# Tuning a nanobody against 8-oxo-dGTP diphosphatase

The target is 8-oxo-dGTP diphosphatase from an unclassified Candidatus Omnitrophota bacterium.

Target sequence: MKPHLDVVAGLIKQGDKILISQRKENDTFGLLWEFPGGKIEEGESLEEALKREIKEELGVEIKSKKLIHTFEDETEKLKITVYLLEGEITKGKLQALECNNFAMVSLEKLKEFELAPVDKKILHFLQCNYKATPPEEN

Starting nanobody, numbered sequentially along the chain: QVQLVESGGGLVQAGGSLRLSCAASGFTSSNYVTYWYRQAPGKEREWVAAIVSNGKYTEYADSVKGRFTISRDNAKNTVYLQMNSLKPEDTAVYYCYVNADGEYWGQGTQVTVSA

Folding the sequences together gives this model.
């Protein structure tokens, strides 16, 4: 039975811009772009995992908001579930600490970046289905 | 057709507790998120809590952390919101919401917290 990995990813916004990070050259999917995040460690909530990963990779503090959706992917070696959380930067200045680079880009411009496979699914969802506020009742 | 039916609302004094239920039917998707939202008179609808379909992860709005607990019973296709230490500002119509292969809203259940 393949191992199953739980991963958190952040839809981290500042105005109309969305934070993405570029993986290091020697990593799996090196130099491809992703919504920043990482593995959820034993005992962590989704918020705790995202805060830790963003601080480690990009040097900023965030406040997470709602869980937006989940995404699955599978390789020959591994099954992955990605939990996408909404978030915003609350403190600090972005630095590429554990990634090759980062960018703040509009949703429209994200298609110009070469995204990792799961992150392409996230982009598609955001373009087609995501709404921050539900419709008014009645 | 997908239906979401909330129940368990009522009148309670401040400091009291209520448990809301959201019974779902007609779903075919196995991978989704269930939310509670609430809307107080004259205010916009706001998110309260969320739980993933396998029950493993939950998230809460800051205003309810430590007081409210979301849970699910997949055998009954029902999501619960346990509300403790209720305050008058928790007074609202509470709505169950699912974003899956479509967006589905329940009709809401009234919670009134008296001082």
């Amino acid at each position: 039975m393949k191992p199953h990995l739980d991963v958190v990813a952040g839809l981290i916004k500042q105005g109309d811009k969305i934070l993405i990070s570029q993986r290091k050259e020697n990593d799996t999917f090196g130099l491809l772009w992703e919504f920043p995040g990482g593995k959820i460690e034993e005992g962590e909530s989704l918020e705790e995992a995202l805060k830790r990963e963003i601080k480690e990779e990009l040097g900023v503090e965030i406040k997470s908001k709602k869980l937006i959706h989940t995404f699955e992917d599978e390789t020959e070696k591994l099954k992955i579930t990605v939990y996408l959380l909404e978030g915003e930067i609350t403190k600090g200045k972005l630095q590429a600490l554990e990634c090759n680079n980062f960018a703040m880009v509009s949703l429209e411009k994200l298609k110009e970046f070469e995204l990792a496979p799961v992150d392409k699914k996230i982009l598609h969802f955001l373009q087609c289905n995501y709404k921050a506020t539900p419709p008014e009742e009645n | 057709q997908v239906q979401l039916v909330e129940s368990g609302g009522g009148l309670v004094q401040a400091g009291g507790s209520l448990r809301l239920s959201c019974a779902a039917s007609g779903f075919t998707s196995s991978n989704y998120v269930t939310y509670w939202y609430r809307q107080a008179p004259g205010k916009e609808r706001e998110w309260v809590a969320a739980i993933v379909s396998n029950g493993k992860y939950t998230e809460y709005a800051d205003s309810v952390k430590g007081r409210f607990t979301i849970s699910r019973d997949n055998a009954k296709n029902t999501v619960y919101l346990q509300m403790n230490s209720l305050k008058p500002e928790d007074t609202a119509v509470y709505y169950c919401y699912v974003n899956a292969d479509g967006e589905y809203w329940g009709q809401g259940t009234q919670v009134t917290v008296s001082a």

All structures and binding outcomes here are computed predictions, with no experimental affinity measurements behind them.

## Round 1: Y35M

Problem: What happens when Y35M replaces an aromatic ring in CDR1 with a flexible side chain?

Solution: The mutation is predicted to be beneficial. The starting nanobody cannot be placed reliably on the target, whereas the variant settles with M35 against the target's I68. Methionine can mold itself around a branched hydrophobic neighbor, which may suit this spot better than a rigid ring. This design becomes the reference, the best so far and the base for the next mutation.

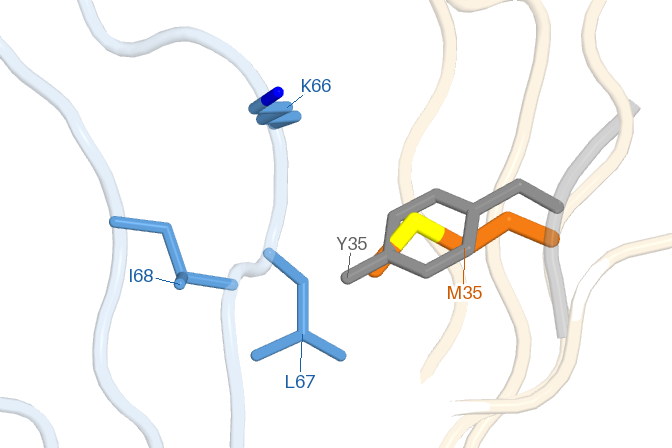
Y35M near target residues K66, L67 and I68, with the old side chain in gray, the new one in orange and the target's residues in blue. Dashes in these pictures mark polar contacts in a single prediction; the text goes by what most predictions agree on, which may be fewer bonds.

## Round 2: V33I

Problem: How does CDR1 respond to the extra carbon of V33I?

Solution: Predicted affinity falls. In the reference, V33 rests against the target's L67 and H69, but with isoleucine the nanobody has no dependable placement. Both side chains are hydrophobic and branched, so the likely issue is a shortage of room. V33 stays.

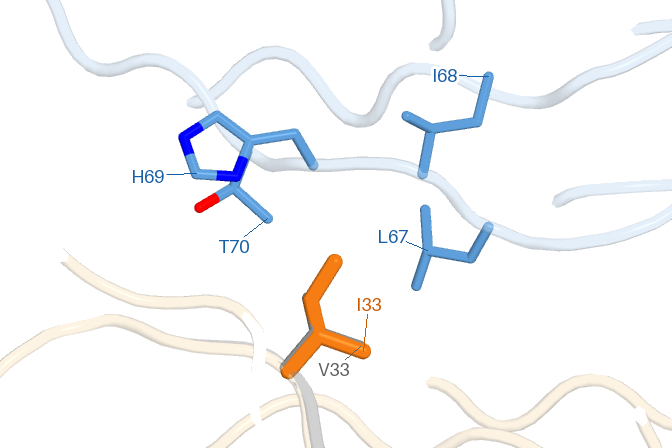
V33I beside target residues L67, I68, H69 and T70.

## Round 3: Y57V

Problem: What does Y57V, a change to a small hydrophobic residue in CDR2, do?

Solution: Computed binding drops sharply. The nanobody's Y57 hydrogen-bonds to the target's D6 and lies against D6, I40, L46 and Y83. Valine has neither the hydroxyl for that bond nor the reach of the ring, which probably explains why the binding mode becomes uncertain. The reference keeps Y57.

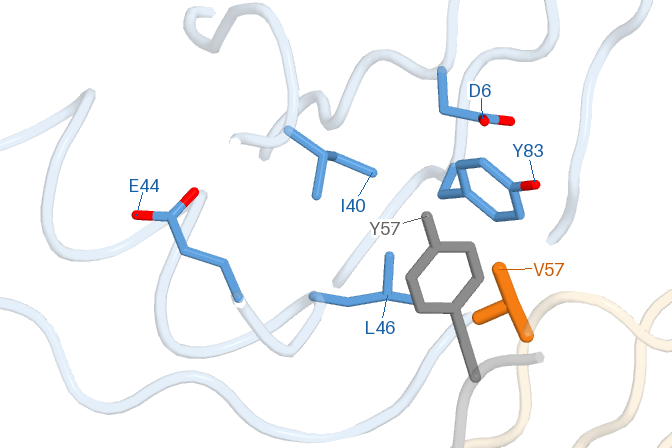
Y57V among target residues D6, I40, L46 and Y83.

## Round 4: Y57D

Problem: How does a short acidic side chain fare at the same position, in Y57D?

Solution: It ranks far lower than the reference, and again no reliable complex emerges. Aspartate gives up the ring's broad surface and would put a negative charge near the target's acidic D6 and hydrophobic I40 and L46. That mismatch may add to the cost of losing tyrosine, and the mutation is dropped.

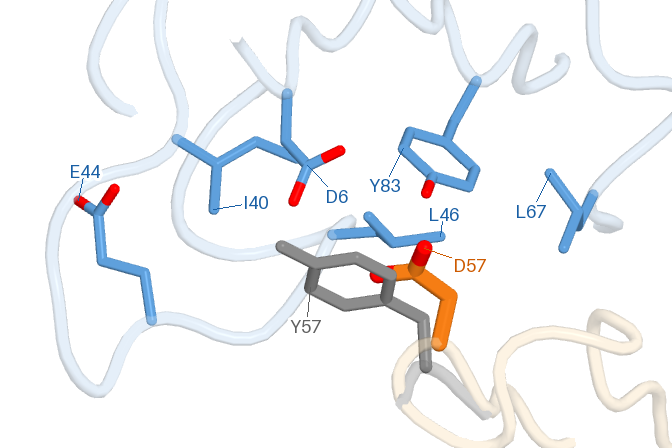
Y57D laid onto the reference pose, with target residues D6, I40, L46 and Y83.

## Round 5: A50S

Problem: What comes of adding a hydroxyl to CDR2 with A50S?

Solution: Predicted affinity rises. A50 only grazes the target's L67, while S50 sits against it and hydrogen-bonds to its backbone. Serine seems to supply a polar partner for the main chain while adding very little bulk.

Nearby, the nanobody's V33, V52 and E59 gain contact with the target's I68, T70 and L67, respectively, although a salt bridge from nanobody D62 to target K63 disappears. S50 joins M35 in the reference.

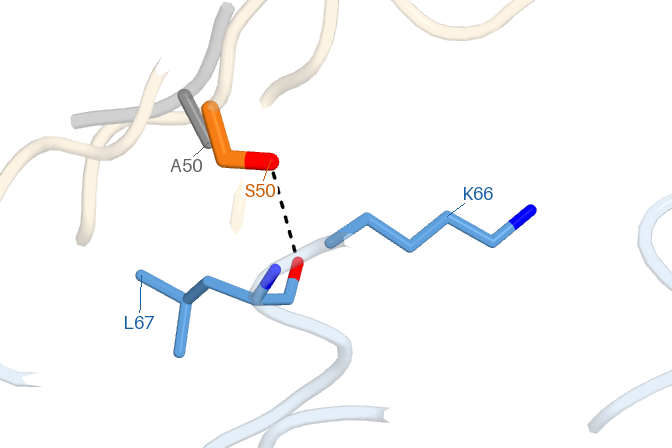
A50S next to target residues K66 and L67.

## Round 6: E59V

Problem: What is the effect of trading a CDR2 charge for a compact hydrophobic group in E59V?

Solution: Computed binding goes up. E59 touches the target's L46 and L67 and hydrogen-bonds to the backbone of L46 and E47, but its negative charge sits close to that of E47. V59 instead nestles against E47, L67 and L85. Relief from repulsion and a good fit beside the leucines plausibly outweigh the lost hydrogen bonds.

The salt bridge from nanobody D62 to target K63 returns, while the one from nanobody K65 to target E47 breaks. The nanobody's V52 and E103 also lose touch with the target's T70 and Y130, respectively. V59 is carried forward.

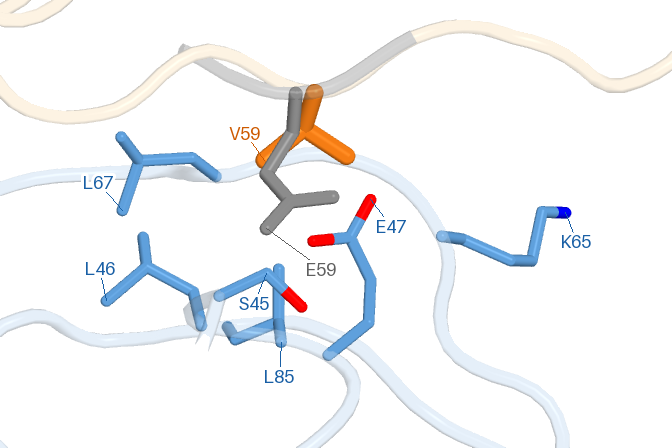
E59V with target residues L46, E47, L67 and L85.

## Round 7: M35Y

Problem: With S50 and V59 in place, what does restoring the original tyrosine through M35Y do?

Solution: The reversion is predicted to be deleterious. Y35 trades methionine's contact with the target's I68 for hydrogen bonds to the backbone of L67 and I68. Meanwhile, the nanobody's S50 and V59 both lose hold of L67, including the serine's hydrogen bond, though its K65 regains the salt bridge to target E47.

The tyrosine may be competing with S50 for the same stretch of backbone, so its new bonds come at a neighbor's expense. M35 remains.

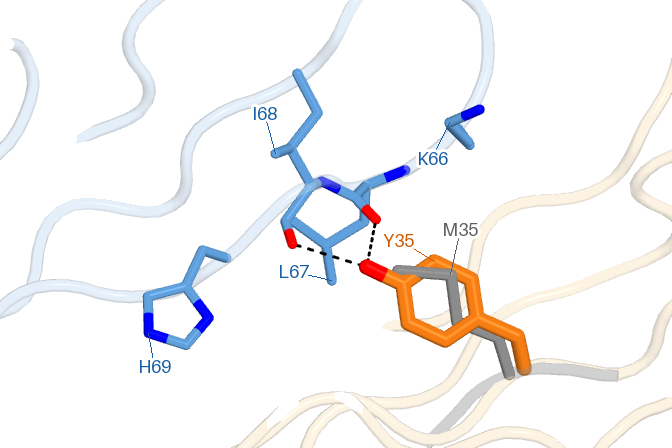
M35Y alongside target residues K66, L67, I68 and H69.

## Round 8: V59L

Problem: How does the longer hydrophobic side chain of V59L compare?

Solution: The variant ranks lower. L59 keeps valine's contacts with the target's E47, L67 and L85 and adds K66, and nanobody K65 again pairs with target E47. These contacts do not explain the decline, although leucine's shape may fit less comfortably. The reference is unchanged.

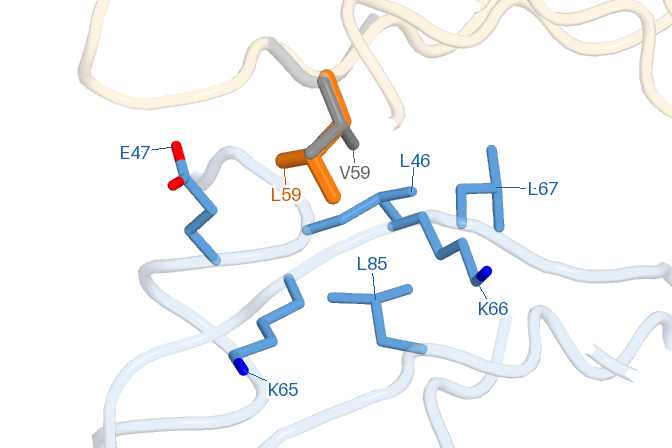
V59L among target residues E47, K66, L67 and L85.

## Round 9: V59G

Problem: What if V59G removes that side chain altogether?

Solution: Computed binding goes down. G59 makes no lasting contact with the target, giving up valine's hold on E47, L67 and L85. The nanobody gains a hydrogen bond from N54 to target Y83 and the salt bridge from K65 to target E47, but these apparently cannot compensate. Valine thus seems to contribute by filling space as well as by lacking a charge, and it stays.

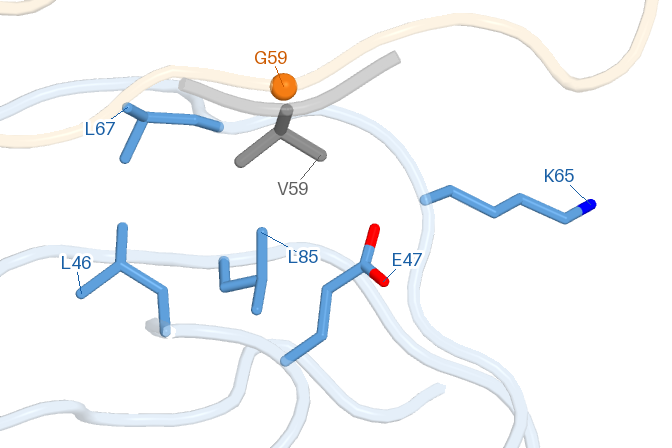
V59G near target residues E47, L67 and L85.

## Round 10: Y32K

Problem: What follows when Y32K puts a long, positively charged residue in CDR1?

Solution: The mutation is predicted to be beneficial. Y32 merely brushes the target's T70, whereas K32 lies against H69. No salt bridge appears, so the gain may come from the flexible chain settling more closely than the ring does. A backbone hydrogen bond between nanobody N99 and target H69 is lost, which leaves the explanation incomplete. K32 enters the reference.

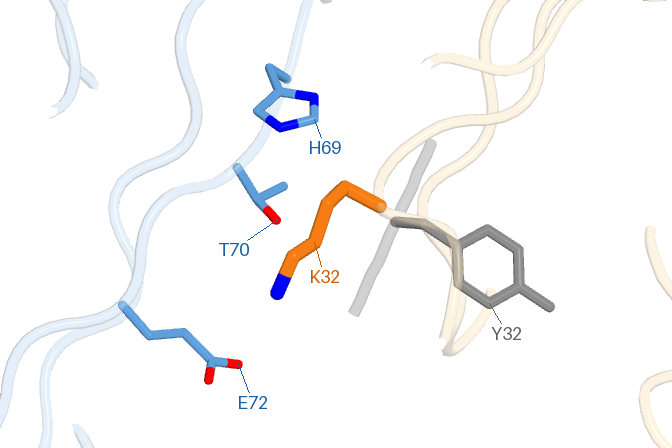
Y32K beside target residues H69, T70 and E72.

## Round 11: M35Y

Problem: How does M35Y play out now that K32 is present?

Solution: Predicted affinity falls steeply. Y35 again gives up methionine's side-chain contact with the target's I68 and hydrogen-bonds to the backbone of L67 and I68, this time also leaning on L67. The salt bridge from nanobody K65 to target E47 reappears.

However, nanobody S50 loses its bond to the L67 backbone, V33 comes away from target I68, and K32 leaves target H69. The ring appears to unsettle several neighbors at once, including the newly added lysine. M35 is retained.

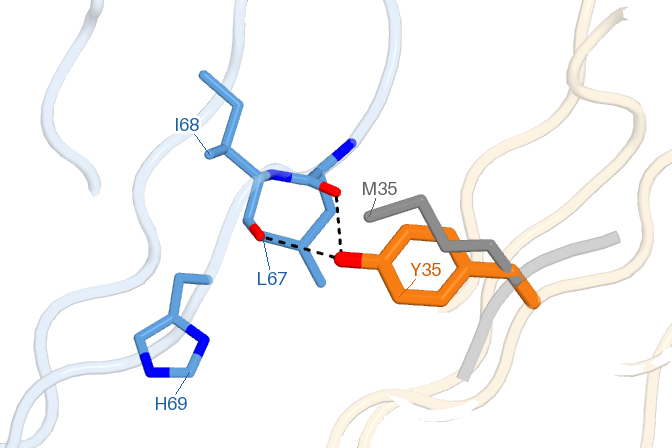
M35Y with target residues L67, I68 and H69.

## Round 12: Y57R

Problem: What does Y57R, with its long basic side chain, bring to CDR2?

Solution: The change is predicted to be strongly deleterious. Arginine could in principle pair with the target's D6, yet the variant finds no trustworthy binding position. Taken with valine and aspartate, this suggests that the site depends on tyrosine's combination of a hydroxyl for D6 and a flat ring for I40, L46 and Y83. Y57 stays.

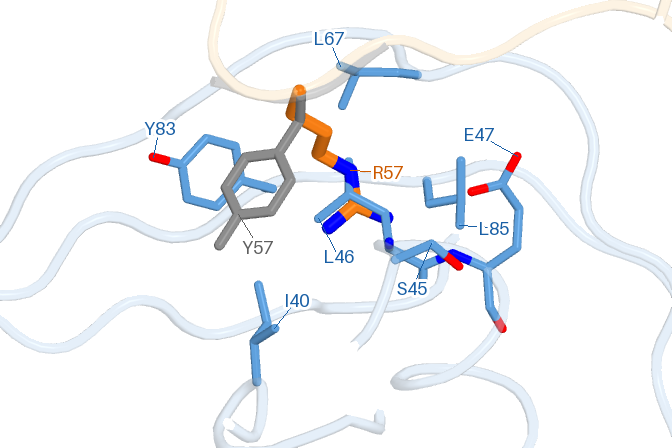
Y57R laid onto the reference pose, with target residues I40, L46, E47 and Y83.

## Round 13: S50L

Problem: How is a larger, nonpolar residue received in S50L?

Solution: It ranks far below the reference, and the nanobody's placement becomes uncertain. Leucine cannot reproduce the serine hydroxyl's bond to the backbone of target L67, and its bulk probably crowds a close approach. A leucine on the target does not necessarily call for a hydrophobic partner, since its main chain is still polar. The mutation is discarded.

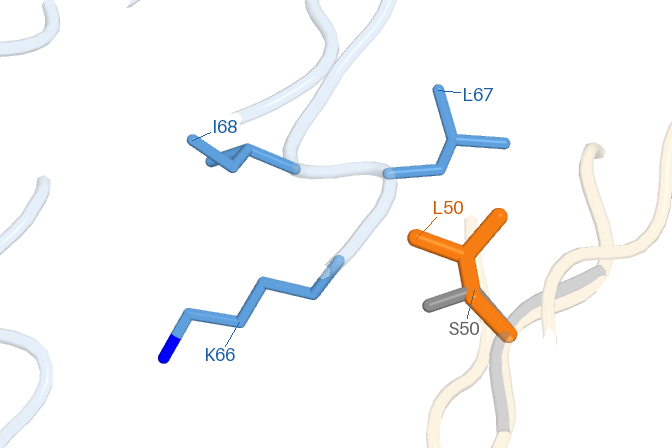
S50L laid onto the reference pose, with target residues K66, L67 and I68.

## Round 14: S50A

Problem: What happens when S50A returns this position to alanine?

Solution: Computed binding goes down by a wide margin. A50 has only a glancing contact with the target's L67 and no hydrogen bond to its backbone. The nanobody's V33 also parts from target I68, and V52 from target L67. Alanine adds no bulk, so this result points to the hydroxyl itself, which seems to keep the surrounding side chains seated. The reference keeps S50.

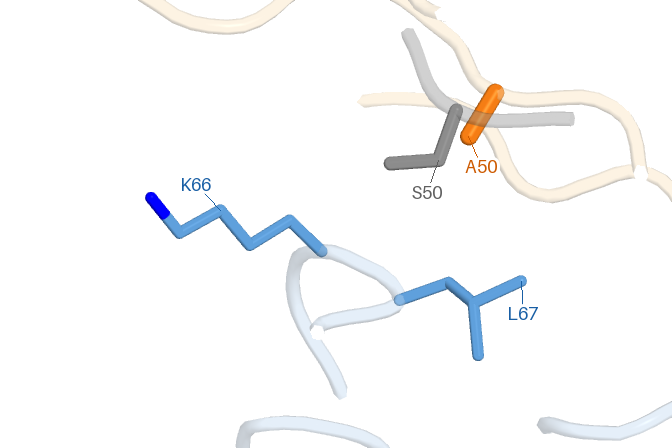
S50A next to target residues K66 and L67.

## Round 15: V59K

Problem: What does a positive charge do in CDR2 when introduced by V59K?

Solution: Predicted affinity falls. K59 forms a salt bridge with the target's E47, hydrogen-bonds to the backbone of target K65, and still touches E47 and L85. It lacks valine's contact with L67, however. Exposed salt bridges often gain little because both charges already interact well with water, and this one may not repay the lost hydrophobic fit. V59 is kept.

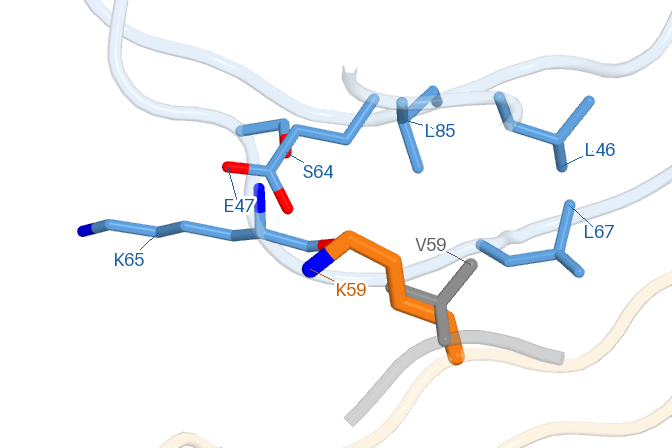
V59K among target residues E47, K65, L67 and L85.

## The resulting design

The best design is the reference from round 10, which carries Y32K/Y35M/A50S/E59V. It ranks far higher than the starting nanobody, and its interface is predicted with confidence.

Final sequence: QVQLVESGGGLVQAGGSLRLSCAASGFTSSNKVTMWYRQAPGKEREWVASIVSNGKYTVYADSVKGRFTISRDNAKNTVYLQMNSLKPEDTAVYYCYVNADGEYWGQGTQVTVSA

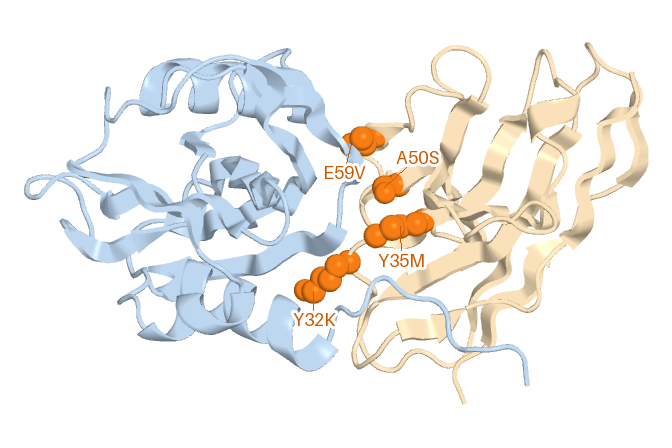
The whole final complex, with the target in pale blue, the nanobody in pale orange and the side chains that differ from the start as orange spheres.

## What this target wants from a binder

The predictions favor a close fit along the target's L67, I68 and H69. In CDR1, that means lysine at 32 against H69, a compact valine at 33 touching all three, and flexible methionine at 35 against I68. In CDR2, a small serine at 50 bonds to the backbone of L67, with V52 alongside.

They also favor tyrosine at nanobody position 57, to bond with the target's D6 and cover I40, L46 and Y83. Position 59 does best with a small, branched hydrophobic side chain between the target's E47, L67 and L85.

Other modelled contacts come from positions that were never varied, so their importance is untested. The nanobody's K56 and D62 form salt bridges with the target's D6 and K63, and its Y37 and W47 meet the target around K65 and K66. Its R45, N99, E103 and W105 engage the target's C-terminal stretch from F125 to P135.

The predictions argue against extra bulk at nanobody position 33, tyrosine at 35, losing the hydroxyl at 50, and replacing the ring at 57. At 59, they disfavor glutamate, lysine, leucine and glycine alike. A new hydrogen bond or salt bridge deserves caution here whenever it costs an existing contact with the target's L67 or I68.